Biochemist: The target is the carrier domain of the hydroxamate-type ferrichrome siderophore peptide synthetase from Schizosaccharomyces pombe.

Target sequence: IHLNETEKILLEGFSKIICLPQDSVDISNNFFQLGMDSIRSIHLCSYLRNKGLNVSVSDILQHSSIEKLAHYLQYEK

Starting antibody Fv, numbered sequentially along each chain: VH: QVQLVQSGAEVKKPGASVKVSCKASGYTFTKYYTHWVRQAPGQGLEWMGYISPIEDRTKYNEKFRGKATMTSDTSASTAYMELSSLRSDDTAVYYCARSTGVHYYLDYWGQGTTVTVSS VL: DIVMTQSPSTLSASVGDRVTITCKASQDIFNDLAWYQQKPGKAPKLLISDADKLQSGVPSRFSGSGSGTEFTLTISSLQPDDFATYFCQQDFNVPLTFGQGTKLEIK

Structural biologist: The structures and binding outcomes are all predictions, with no measurements behind them.

Biochemist: The first step is VH Gly101Pro, in CDR-H3, where glycine only grazes target Lys68 and His71. Is the binder weaker or stronger?

Structural biologist: Weaker, by prediction, so the parent sequence stands. Proline rests against target His71 and VH Val102 gains a backbone hydrogen bond to target Lys68, but that valine loses its packing against target His71 and Tyr72, which may outweigh both gains.

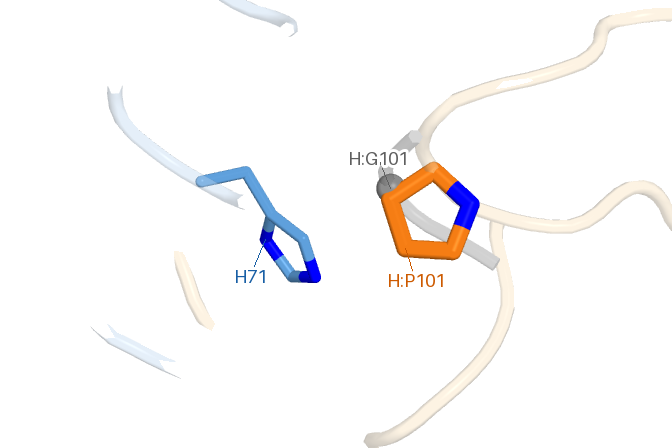
VH Gly101Pro beside target His71, with the old side chain gray, the new one orange and target residues blue. The close-ups each come from a single predicted structure, whose polar contacts are dashed; the text follows the consensus of the predictions, so the two can differ.

Biochemist: VH Ser52, in CDR-H2, has no consistent target contact. In what direction, if any, would Ser52Asn move binding?

Structural biologist: Upward, as modelled, and the edit joins the parent sequence. Asparagine hydrogen-bonds to target Glu67, probably thanks to its longer reach. VH Tyr50 replaces VH Lys59 in hydrogen-bonding to target Ser28, VH Glu55 switches its hydrogen bond from target His71 to Asn4, and VH Arg57 loses its packing against target Ile27.

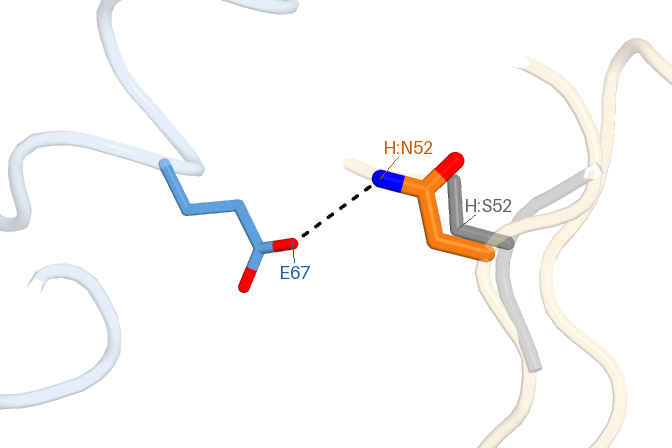
VH Ser52Asn beside target Glu67.

Biochemist: VL Asn93, in CDR-L3, hydrogen-bonds to target Asn29 and the Asn30 backbone, and lies against target Asn30 and Gln33. Is Asn93Thr a gain or a loss?

Structural biologist: A large predicted loss. Threonine keeps every contact except the bond to target Asn29. Losing that bond may be the cause, although VH Glu55 gains packing against target Asn4.

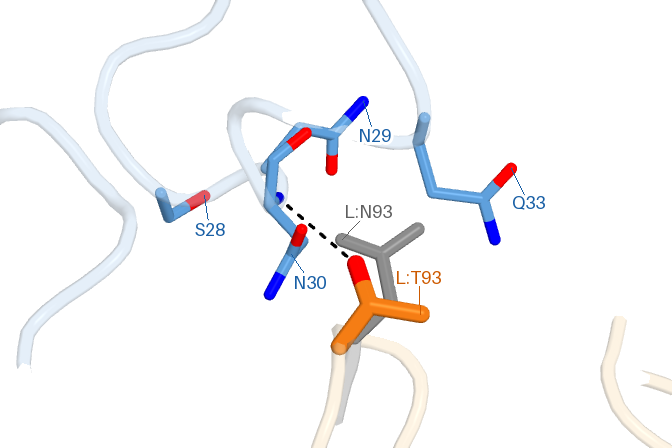
VL Asn93Thr with target Ser28, Asn29, Asn30 and Gln33.

Biochemist: VH Tyr104, in CDR-H3, leans on target Lys68. What happens with Tyr104Pro?

Structural biologist: Computed binding gets much weaker, and no reliable complex emerges. Proline removes the aromatic ring and restricts the backbone, and either could hurt.

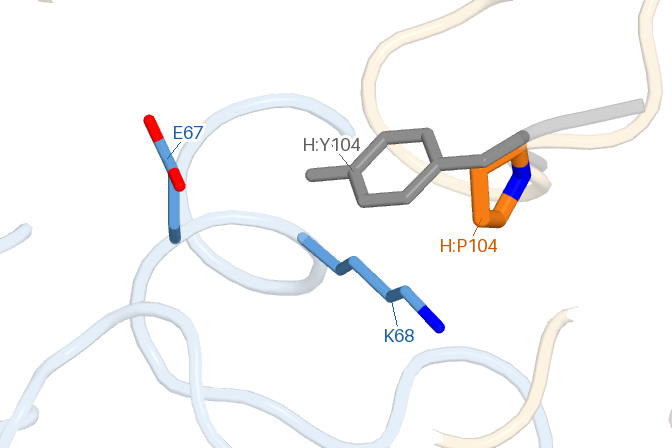
VH Tyr104Pro with target Glu67 and Lys68.

Biochemist: Back to VH Gly101, lightly touching target Lys68 and His71. Weaker or stronger with Gly101Glu?

Structural biologist: Far weaker in the prediction, with the binding geometry uncertain. Despite the nearby lysine, there may be no room for a long, charged side chain.

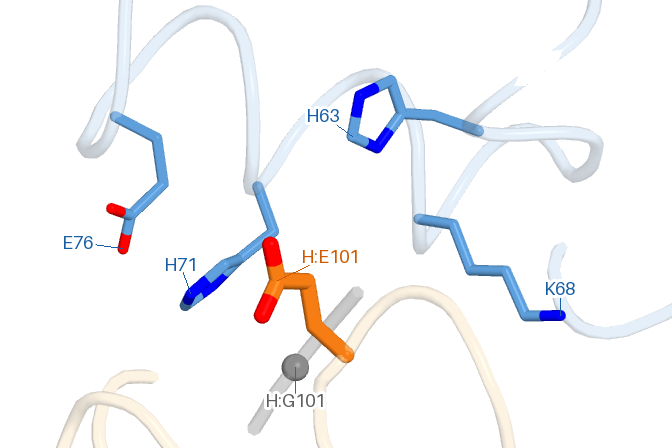
VH Gly101Glu with target His63, Lys68, His71 and Glu76.

Biochemist: Which way would VH Tyr104Ile move binding, replacing the ring against target Lys68?

Structural biologist: Sharply downward, as computed, with no dependable placement of the antibody. Hydrophobicity alone seems insufficient, perhaps because a branched side chain cannot lie along lysine as a flat ring does.

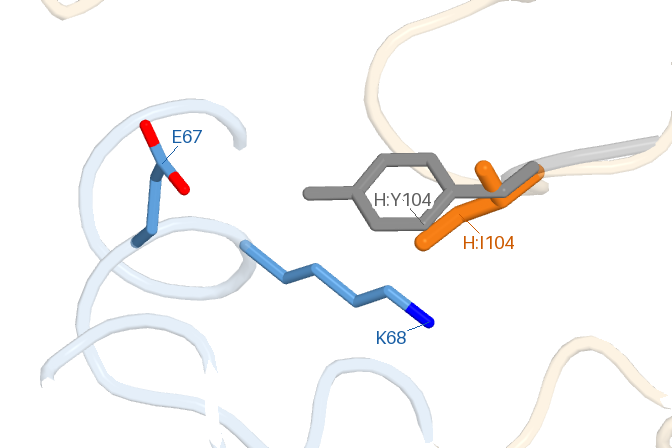
VH Tyr104Ile laid onto the parent's pose, with target Glu67 and Lys68.

Biochemist: VL Asn93Arg replaces the amide contacting target Asn29, Asn30 and Gln33. Gain or loss?

Structural biologist: A heavy loss is predicted, and the new contacts cannot be assigned. Arginine is probably too long for these close hydrogen bonds.

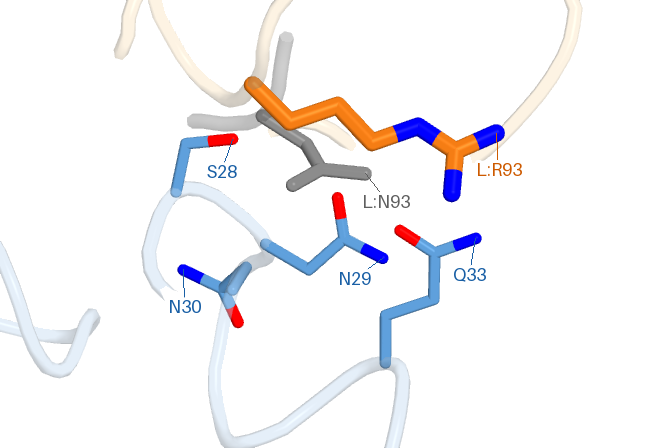
VL Asn93Arg with target Ser28, Asn29, Asn30 and Gln33.

Biochemist: What happens if we go with VL Asn93Ser, against that same stretch of the target?

Structural biologist: Modelled binding gets much weaker, with no trustworthy pose. Serine is polar but may be too short to bridge target Asn29 and Asn30.

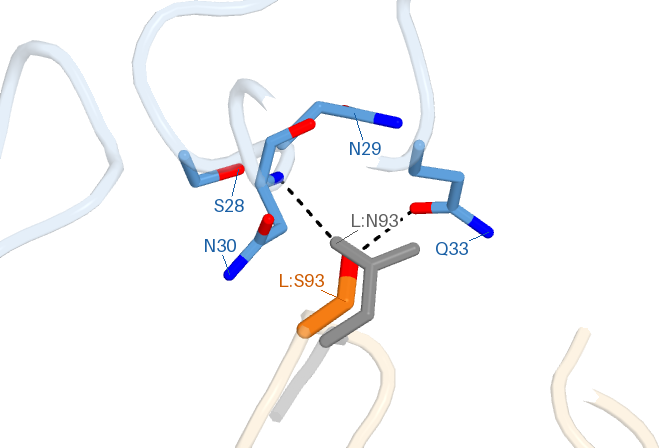
VL Asn93Ser with target Ser28, Asn29, Asn30 and Gln33.

Biochemist: VH Tyr104Gln puts an amide where the ring meets target Lys68. Weaker or stronger?

Structural biologist: Much weaker, by prediction, and the complex is uncertain. Taken with proline and isoleucine, this suggests that tyrosine's broad aromatic face matters.

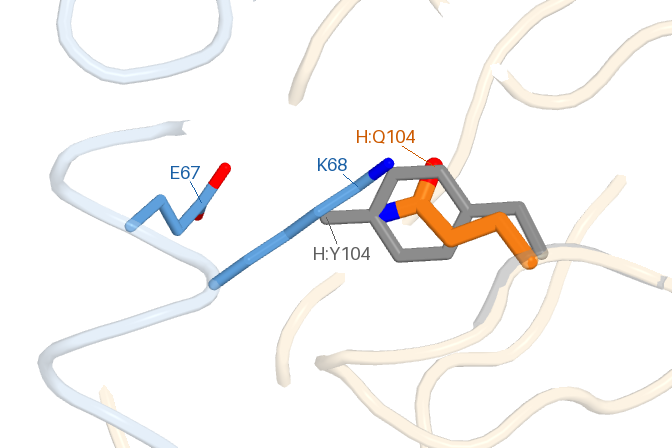
VH Tyr104Gln with target Glu67 and Lys68.

Biochemist: VH Lys59, in CDR-H2, forms a salt bridge with target Asp26 and sits against target Ser28. Where does Lys59Thr move binding?

Structural biologist: Predicted binding stays about level, and the parent sequence keeps lysine. Threonine only brushes target Ser28 and Glu67, VH Tyr50 loses its bond to target Ser28, and VH Glu55 settles against target Asn4. The salt bridge appears dispensable, perhaps because water competes for those charges.

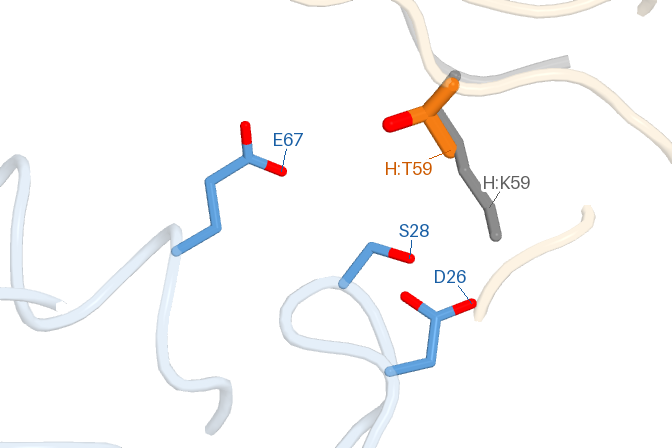
VH Lys59Thr with target Asp26, Ser28 and Glu67.

Biochemist: VH Glu55, in CDR-H2, hydrogen-bonds to target Asn4 but lies near the like charge of target Glu7. Is Glu55Ser a gain or a loss?

Structural biologist: A large computed loss, leaving no clear binding arrangement. Serine removes the repulsion but may not reach target Asn4.

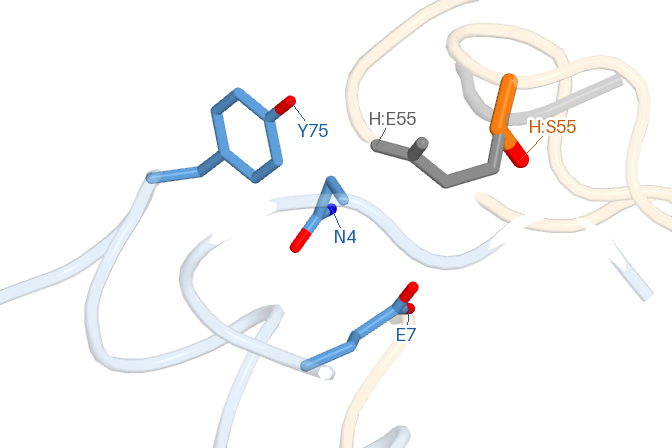
VH Glu55Ser with target Asn4, Glu7 and Tyr75.

Biochemist: VL Phe30, in CDR-L1, rests against target Phe32. What happens with Phe30Leu?

Structural biologist: Expected binding is roughly unchanged, so phenylalanine stays. Leucine makes no lasting contact, which suggests the ring pairing adds little, and VH Glu55 gains packing against target Asn4. VL Asn93 also loses its bond to target Asn29, so that bond alone cannot explain the VL Asn93Thr result.

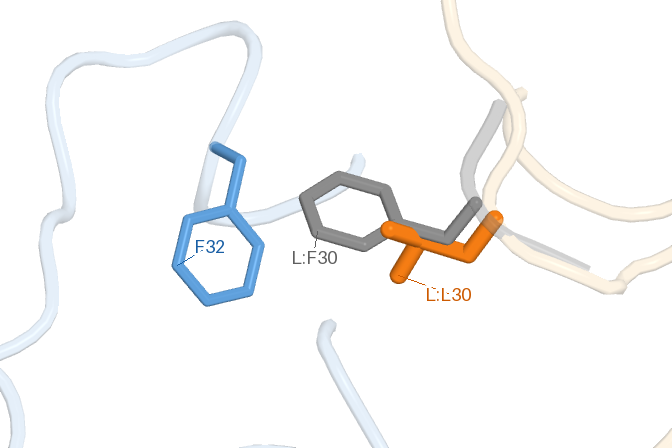
VL Phe30Leu beside target Phe32.

Biochemist: VH Ile54, in CDR-H2, lies against target Tyr75. Weaker or stronger with Ile54Asn?

Structural biologist: Far weaker, as modelled, with no reliable interface to inspect. A polar amide is probably a poor substitute for hydrocarbon against that ring.

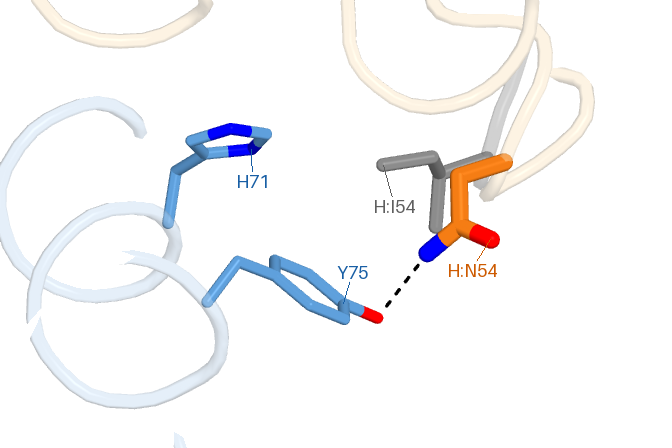
VH Ile54Asn with target His71 and Tyr75.

Biochemist: In what direction would VH Gly101Arg move binding, given glycine's faint contact with target Lys68 and His71?

Structural biologist: Steeply downward in the prediction, with the pose unresolved. Since glutamate also fares badly, bulk or burial of a charge seems a likelier problem than the charge's sign.

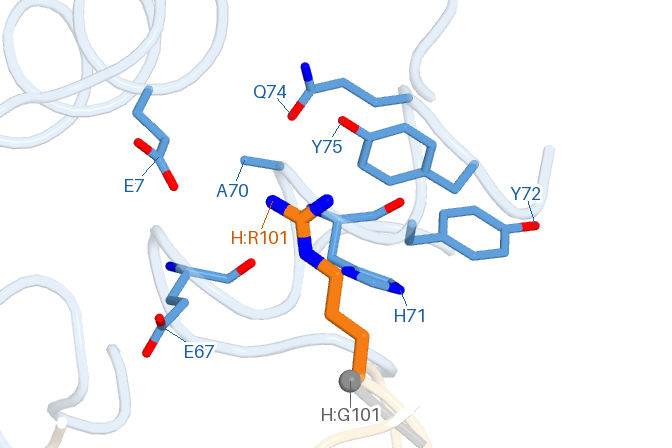
VH Gly101Arg laid onto the parent's pose, with target residues including Glu67, His71, Tyr72 and Tyr75.

Biochemist: Now VH Gly101Pro on the parent sequence carrying VH Asn52, where glycine still grazes target Lys68 and His71. Gain or loss?

Structural biologist: A predicted gain, and it is carried forward. Proline again meets target His71. This time VH Val102 keeps its contact with target His71 and adds packing against Lys68, though it loses Tyr72, and VL Asp91 loses its backbone hydrogen bond to target Lys68. Only VH Ser52Asn distinguishes this from the first step, so it may seat the antibody in a way that suits a stiffer loop.

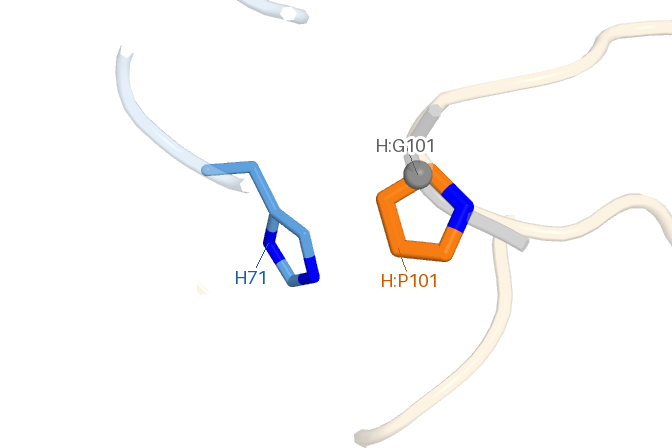
VH Gly101Pro beside target His71.

Biochemist: VH Val102, in CDR-H3, now nestles against target His63, Lys68 and His71. What happens with Val102Leu?

Structural biologist: Computed binding improves, and the edit enters the parent sequence. Leucine gives up target His63 but contacts target Lys68, His71, Tyr72 and Glu76, with a backbone hydrogen bond to that lysine. Its extra length probably covers more of the helix surface.

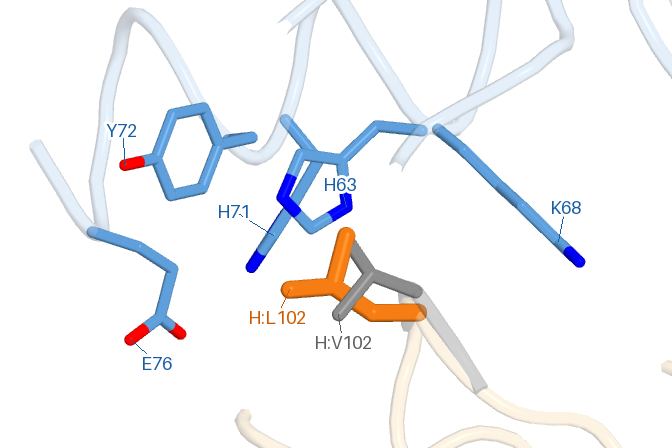
VH Val102Leu with target His63, Lys68, His71, Tyr72 and Glu76.

Biochemist: Which design comes out best overall?

Structural biologist: The one combining VH Ser52Asn, Gly101Pro and Val102Leu. It is predicted to bind far better than the start, and its interface is modelled with confidence.

Final sequence: VH: QVQLVQSGAEVKKPGASVKVSCKASGYTFTKYYTHWVRQAPGQGLEWMGYINPIEDRTKYNEKFRGKATMTSDTSASTAYMELSSLRSDDTAVYYCARSTPLHYYLDYWGQGTTVTVSS VL: DIVMTQSPSTLSASVGDRVTITCKASQDIFNDLAWYQQKPGKAPKLLISDADKLQSGVPSRFSGSGSGTEFTLTISSLQPDDFATYFCQQDFNVPLTFGQGTKLEIK

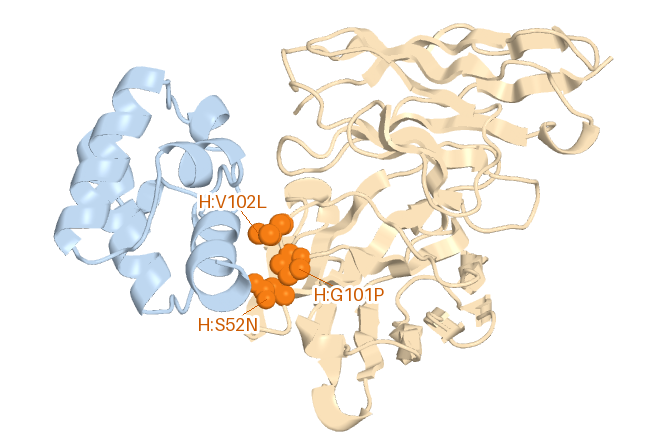
The whole final complex, with the target pale blue, the binder pale orange and side chains that differ from the start as orange spheres.

Biochemist: So what does this target want from a binder?

Structural biologist: Along the target helix spanning Glu67 to Glu76, the predictions favor closely fitted packing: hydrophobic VH Ile54 against target Tyr75, aromatic VH Tyr104 against target Lys68, and VH Leu102 across the helix face. VH Pro101 suits target His71, but helps only once VH Asn52 is present.

They also favor polar side chains of suitable reach. VH Tyr50, Asn52 and Arg57 converge on target Glu67, although only position 52 is varied here. VH Glu55 reaches target Asn4, and VL Asn93 fits the target loop at Asn29 and Asn30. VH position 59 and VL position 30 each tolerate the one replacement tried.

The predictions argue against long, charged residues at VH 101, a polar amide at VH 54, shortening VH Glu55 to serine, removing the ring of VH Tyr104, and replacing VL Asn93 even with another small polar residue.